# Fitting a nanobody to a DUF736 protein

A phenylalanine on a strand of the target, a DUF736 domain-containing protein from Alphaproteobacteria, meets all three binding loops (CDRs) of the starting nanobody. Around it lie other strand residues and a loop rich in charged side chains.

Target: MATIGTFSQKEGKWTGTIRTMTINVKAQMVPVAEPVEDGPAFRIFAGGAELGAAWREESKDGETPYLAVKLDDPGFDKPIRAAFFEKEEDGSGVLVWNRQKLN

Starting nanobody: EVQLVESGGGLVQPGGSLRLSCAASGFAIREFFMSWVRQAPGKGLEWIGRITVVDLKSYNPSLKSLVTISRDNSKNTLYLQMNSLRAEDTATYYCAKDILIIDSSGLEPLMDYWGQGTTVTVSS

Computed backbone of the complex, before any changes:
Amino acid sequence: MATIGTFSQKEGKWTGTIRTMTINVKAQMVPVAEPVEDGPAFRIFAGGAELGAAWREESKDGETPYLAVKLDDPGFDKPIRAAFFEKEEDGSGVLVWNRQKLN
Amino acid sequence: EVQLVESGGGLVQPGGSLRLSCAASGFAIREFFMSWVRQAPGKGLEWIGRITVVDLKSYNPSLKSLVTISRDNSKNTLYLQMNSLRAEDTATYYCAKDILIIDSSGLEPLMDYWGQGTTVTVSS
């Protein structure tokens, strides 16, 4: 499991960096103004390019709220699925990833 | 090598309090979800609670008023504070390092490594 991004929030918008061996970008998670059922709560941008989206979810055991993040780009071999956890007390958040056991 | 060593167990009277420690080595606890679980004699495992990488804490609803999870990242140590202990809280208490399974079906925290446990006996 790896932290691949660190973010801070101002007025509902998350700004931070996504950094891996092959990705090093400033990114923004922008709230969707009129979210629909099953639709994303955030759109994710790196500069002017949309990199992905995030959905509000709870862990399978029902105990941990998180944002389910999907990032995709023509340069990726596969979409990156990650989880975002916010620390509401100071407006910080972290994006975490782990390698799934699938070939 | 990942190791988790629980300590702080012992004999306490009903209504007493106890703080358990879990010293971690081989990894940084700030980078993982950490859980406490317990097993009473002759019973199955009971999940107590979890602390996330952003210090968000979740507790078993039946134990929420009795327990508090914390950690000290500088000492690489996880804690479980237990108050108002009852005979039914007699158990072996384990800490665990969680991994997250993240896929299209969702997120599932799973306990990856466990300590050997520390025994708490609540007896009049």

The structures here are computed, and every binding outcome is inferred from them rather than measured. Numbering is sequential along each chain, not by an antibody scheme. Substitutions are always in the nanobody, and each candidate is built on and compared with the best design so far.

## CDR3 and its neighbouring loops

What does Arg50→Asn + Asp103→Gln do?

Prediction: The pair is expected to hurt binding badly. Arg50 in CDR2 forms a salt bridge with target Asp61, while Asp103 in CDR3 grazes target Lys60, Arg81 and Gln100. The candidate cannot be placed reliably on the target. Losing the salt bridge is a plausible cause, but both charges disappear together.

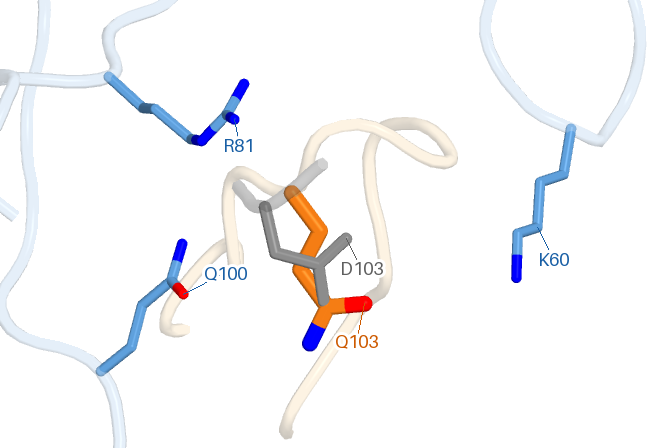
Asp103→Gln, with the old side chain in gray, the new one in orange, and target Lys60, Arg81 and Gln100 in blue. Throughout, dashed lines are the polar contacts of just the one model drawn; only those that persist from model to model count as bonds in the text.

How does Phe33→Tyr + Ile102→Trp fare?

Prediction: Predicted affinity decreases sharply. Phe33 in CDR1 rests against target Thr64 and Phe85, and Ile102 in CDR3 against target Ala82, Val96 and Trp97. No dependable binding geometry remains. The added hydroxyl, the bulky indole or both may disrupt this largely nonpolar packing.

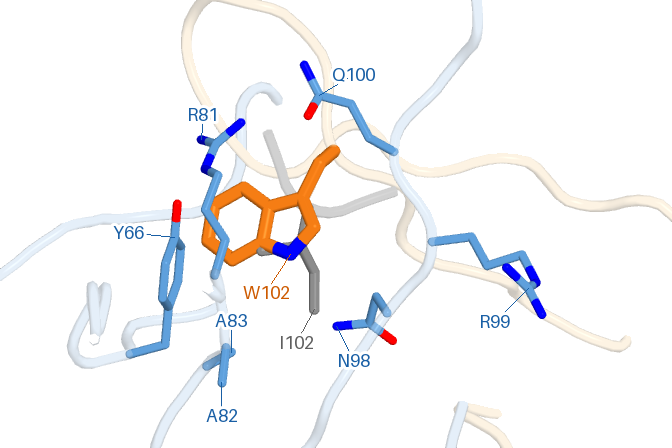
Ile102→Trp among target residues including Tyr66, Arg81, Ala82 and Ala83.

What follows from Val54→Trp + Asp103→Tyr?

Prediction: This is a far poorer predicted binder. Val54 in CDR2 nestles against target Phe85, Glu86, Lys87 and Val94, whereas Asp103 makes only glancing contact. Either large ring could crowd the interface, but the modelled complex is too uncertain to show which.

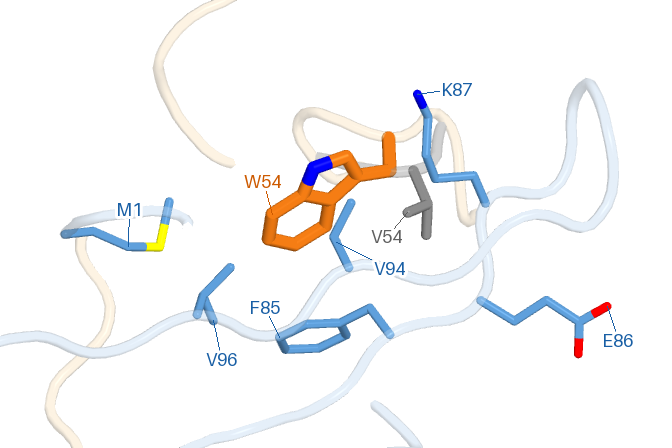
Val54→Trp beside target Met1, Phe85, Glu86, Lys87, Val94 and Val96.

What does Ile99→Asn change?

Prediction: It is predicted to improve binding and is carried forward. Isoleucine at this CDR3 position has no consistent partner, while asparagine hydrogen-bonds to target Asn98. A short amide can both donate and accept hydrogen bonds, so the new pairing probably explains the gain.

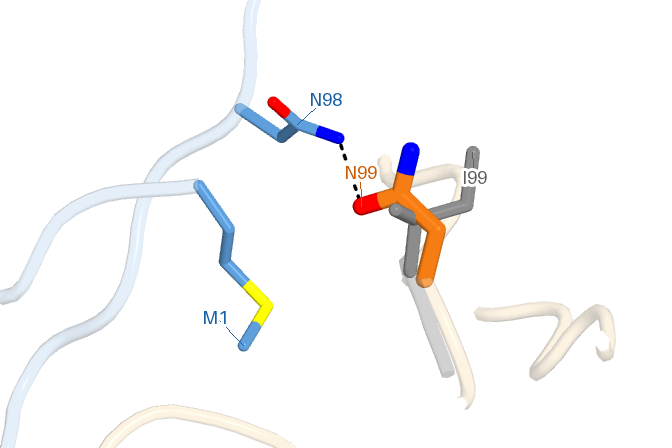
Ile99→Asn with target Met1 and Asn98.

## Around the target's loops and N-terminus

What is the effect of Ser58→Ala?

Prediction: Predicted affinity is essentially unchanged, and serine stays. This CDR2 residue hydrogen-bonds to the backbone of target Glu63. Alanine lacks the hydroxyl but still lies against Glu63, suggesting that the bond adds little overall.

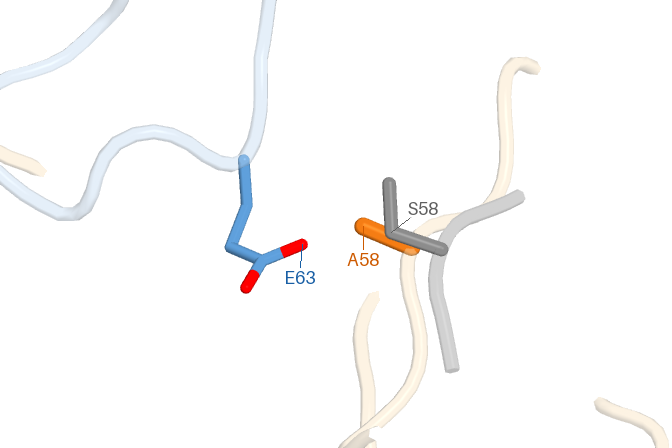
Ser58→Ala next to target Glu63.

How does Phe32→Leu + Asp103→Ser compare?

Prediction: These substitutions are predicted to impair binding. In CDR1, leucine touches target Met1 just as phenylalanine does. Ser103 keeps aspartate's faint contact with target Arg81 but not with target Gln100. An aromatic face may suit methionine better, or a negative charge may be useful near arginine; the pair cannot separate these ideas.

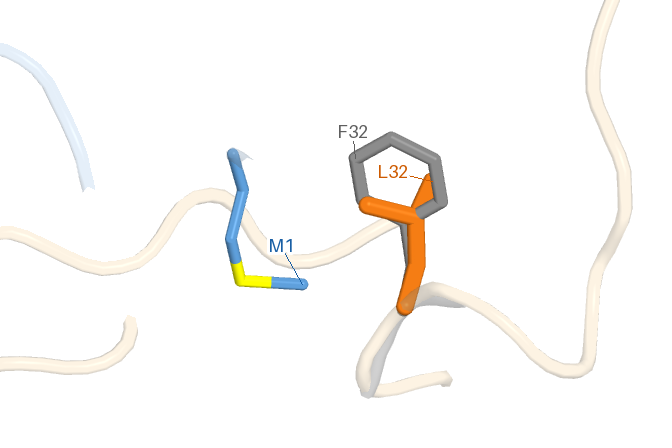
Phe32→Leu beside target Met1.

What happens with Ala28→Leu + Asn99→Arg?

Prediction: Predicted affinity decreases. Position 28 in CDR1 has no lasting target contact in either form. Arg99 only brushes target Asn98, giving up asparagine's hydrogen bond, while nanobody Ser58 gains packing against target Glu63. The lost bond is the likelier cause, perhaps because arginine is too long for that pairing.

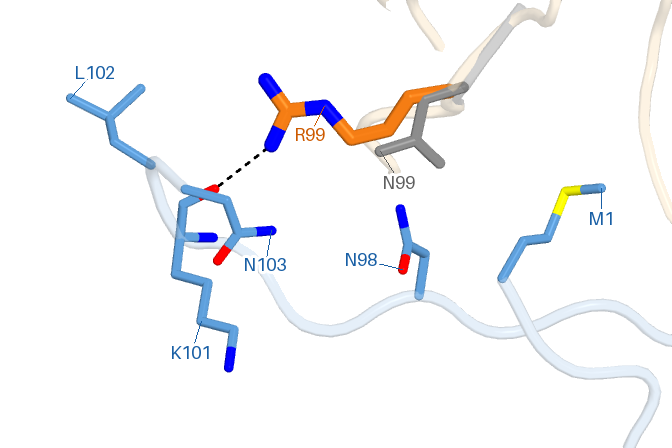
Asn99→Arg with target Met1, Asn98, Lys101, Leu102 and Asn103.

## The CDR2 edge

What does Asp55→Ala do?

Prediction: The substitution is expected to hurt binding. Asp55 in CDR2 forms a salt bridge with target Lys87, and the small, neutral alanine finds no replacement partner. That loss probably accounts for the result in this design.

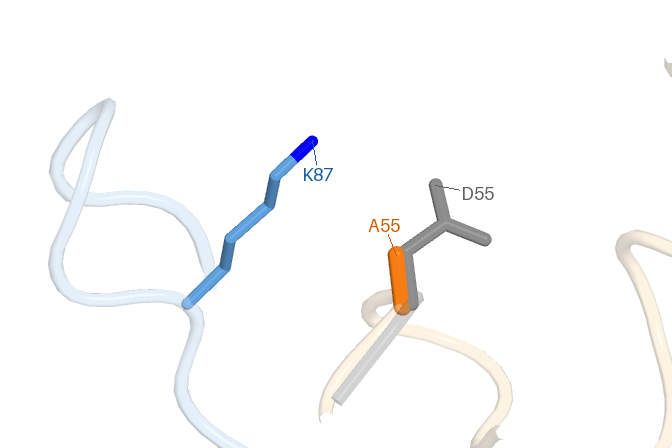
Asp55→Ala near target Lys87.

How does Ala28→Leu + Leu56→Tyr fare?

Prediction: This candidate is a better predicted binder, and both substitutions are kept. Leu28 still has no steady target partner. Tyr56 in CDR2 lies against target Pro65, as leucine does. Aromatic rings often stack well on proline, which makes tyrosine the more obvious contributor, although its effect is not isolated.

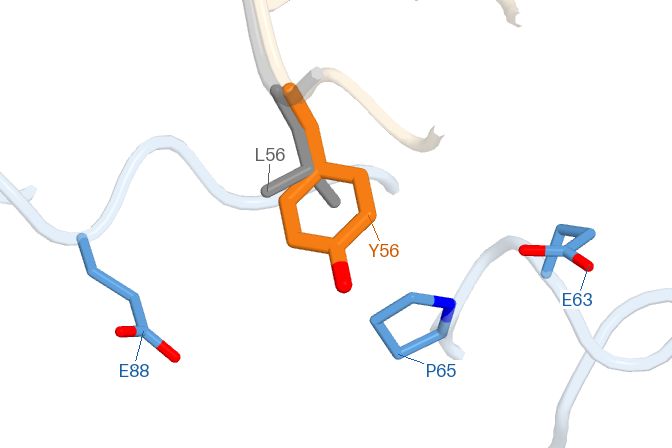
Leu56→Tyr with target Glu63, Pro65 and Glu88.

What follows from Asp55→Ala + Asp98→Glu?

Prediction: Predicted affinity increases, so both join the best design so far. The salt bridge to target Lys87 disappears again, and neither acid at CDR3 position 98 consistently reaches the target. Elsewhere, nanobody Pro109 gains contact with target Asp61. Since Asp55→Ala alone is unfavourable in the earlier design, Glu98 may compensate by adjusting CDR3, or the neighbouring Tyr56 may make the bridge less important.

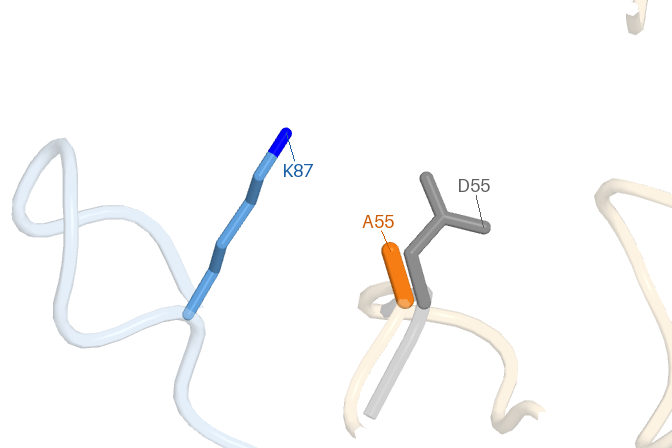
Asp55→Ala shown with target Lys87.

What is the effect of Val54→Met + Ser105→Tyr?

Prediction: Together they are expected to hurt binding. Met54 keeps valine's contacts with target Phe85, Glu86 and Lys87 and adds target Ser92, Gly93 and Val94. In CDR3, Ser105's hydrogen bond to target Lys60 gives way to a slight touch from tyrosine. The wider packing may fail to repay that loss, or methionine may itself fit less well.

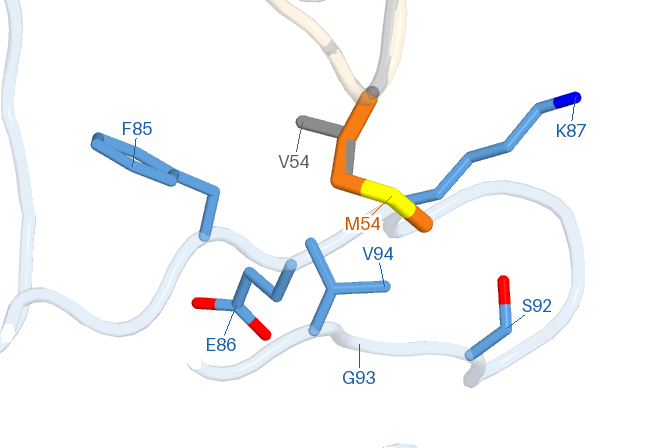
Val54→Met beside target Phe85, Glu86, Lys87, Ser92, Gly93 and Val94.

## The hydrophobic centre

What does Ile102→Leu change?

Prediction: The result is a poorer predicted binder. Packing shifts from target Ala82, Val96 and Trp97 to target Arg81, Ala82 and Ala83, and nanobody Ser104 loses contact with target Arg81. The two side chains are equal in size, so shape seems to matter: isoleucine branches nearer the backbone and may fit this patch more closely.

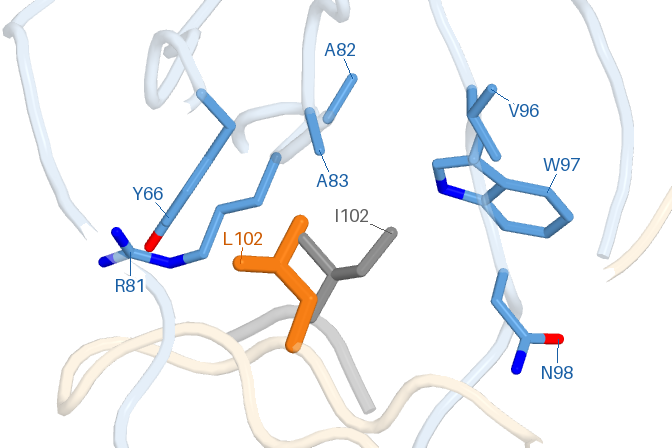
Ile102→Leu among target residues including Arg81, Ala82, Ala83, Val96 and Trp97.

What happens with Leu100→Gly?

Prediction: It is predicted to impair binding severely. Leu100 in CDR3 sits against target Met1 and Phe85, and its backbone hydrogen-bonds to target Asn98. With glycine, no convincing bound arrangement emerges. Removing the side chain probably leaves a hydrophobic gap and loosens the loop.

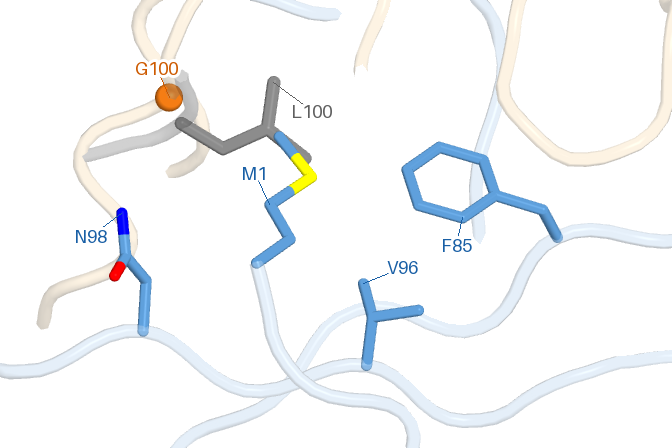
Leu100→Gly with target Met1, Phe85, Val96 and Asn98.

How does Leu100→Arg + Leu107→Ile compare?

Prediction: Predicted affinity decreases steeply. Leu107 in CDR3 contacts target Ser59, Tyr66 and Phe85, while its backbone hydrogen-bonds to target Tyr66 and the backbone of target Lys60. The candidate's placement is uncertain. Arg100 would bring charge onto a nonpolar surface, and isoleucine's branching could disturb those backbone bonds; either may be responsible.

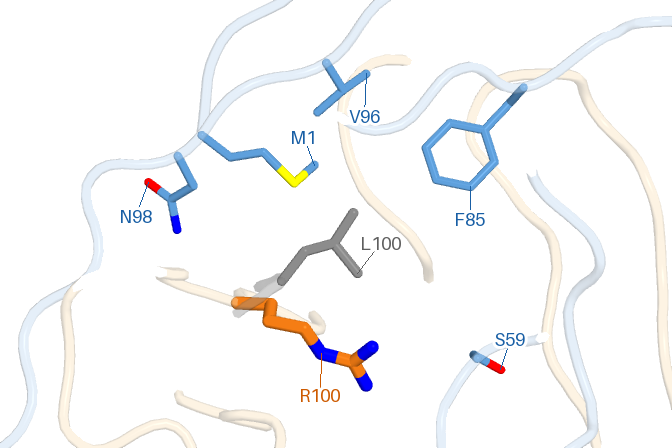
Leu100→Arg, overlaid on the earlier design's pose, with target Met1, Ser59, Phe85, Val96 and Asn98.

## The rim at target Glu63 and Pro65

What does Tyr56→Phe + Leu110→Gly do?

Prediction: The pair makes a poorer predicted binder. Phe56 preserves the contact with target Pro65, and CDR3 position 110 has no stable target partner before or after. The contacts do not explain the decline, though the missing hydroxyl or a more flexible CDR3 could.

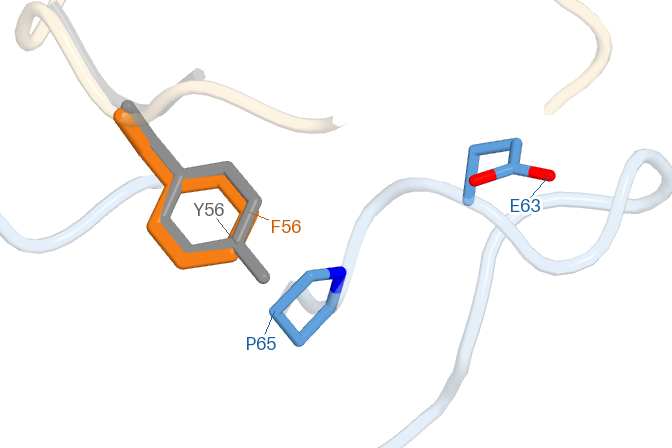
Tyr56→Phe next to target Glu63 and Pro65.

How does Ser58→Ala fare in this background?

Prediction: Predicted affinity holds about level, and serine is retained. Both side chains simply rest against target Glu63, again suggesting that the hydroxyl matters little.

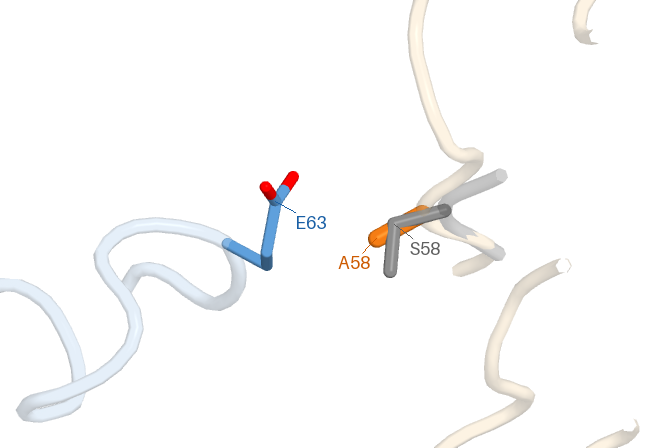
Ser58→Ala shown with target Glu63.

## The whole interface

The best design overall carries Ala28→Leu + Asp55→Ala + Leu56→Tyr + Asp98→Glu + Ile99→Asn. It is a far better predicted binder than the start, with a confidently modelled interface.

Final nanobody: EVQLVESGGGLVQPGGSLRLSCAASGFLIREFFMSWVRQAPGKGLEWIGRITVVAYKSYNPSLKSLVTISRDNSKNTLYLQMNSLRAEDTATYYCAKENLIIDSSGLEPLMDYWGQGTTVTVSS

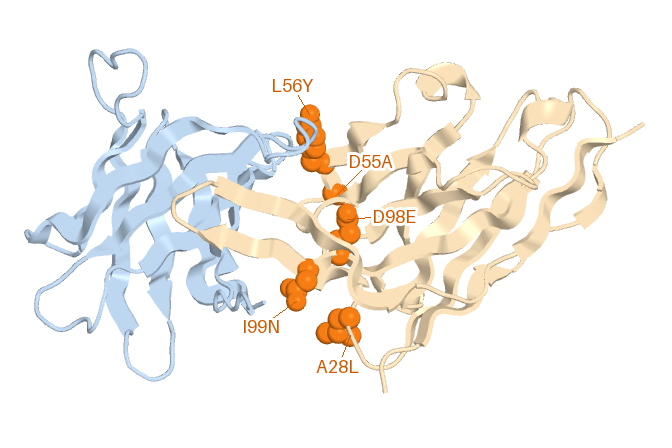
The final complex, with the target in pale blue, the nanobody in pale orange and side chains that differ from the start as orange spheres.

The predictions favor closely fitted hydrophobic side chains around target Phe85, supplied by nanobody Phe33, Val53, Val54, Leu100 and Leu107, with Ile102 on the nearby patch at target Val96 and Trp97. Single substitutions directly support leucine at 100, isoleucine at 102, and asparagine at 99 as a partner for target Asn98.

Paired substitutions point less firmly to Arg50 opposite target Asp61, Ser105 beside target Lys60, and the aromatic Phe32 and Tyr56 against target Met1 and Pro65, respectively. Position 58 accepts serine or alanine. Giving up Asp55 is favored only alongside Glu98, in a design already carrying Leu28 and Tyr56.

The predictions argue against emptying position 100 or changing the branching at 102. More tentatively, they discourage charge at 100, bulkier residues at 54 or 102, and replacing Asp103, since every candidate that does so is a poorer predicted binder.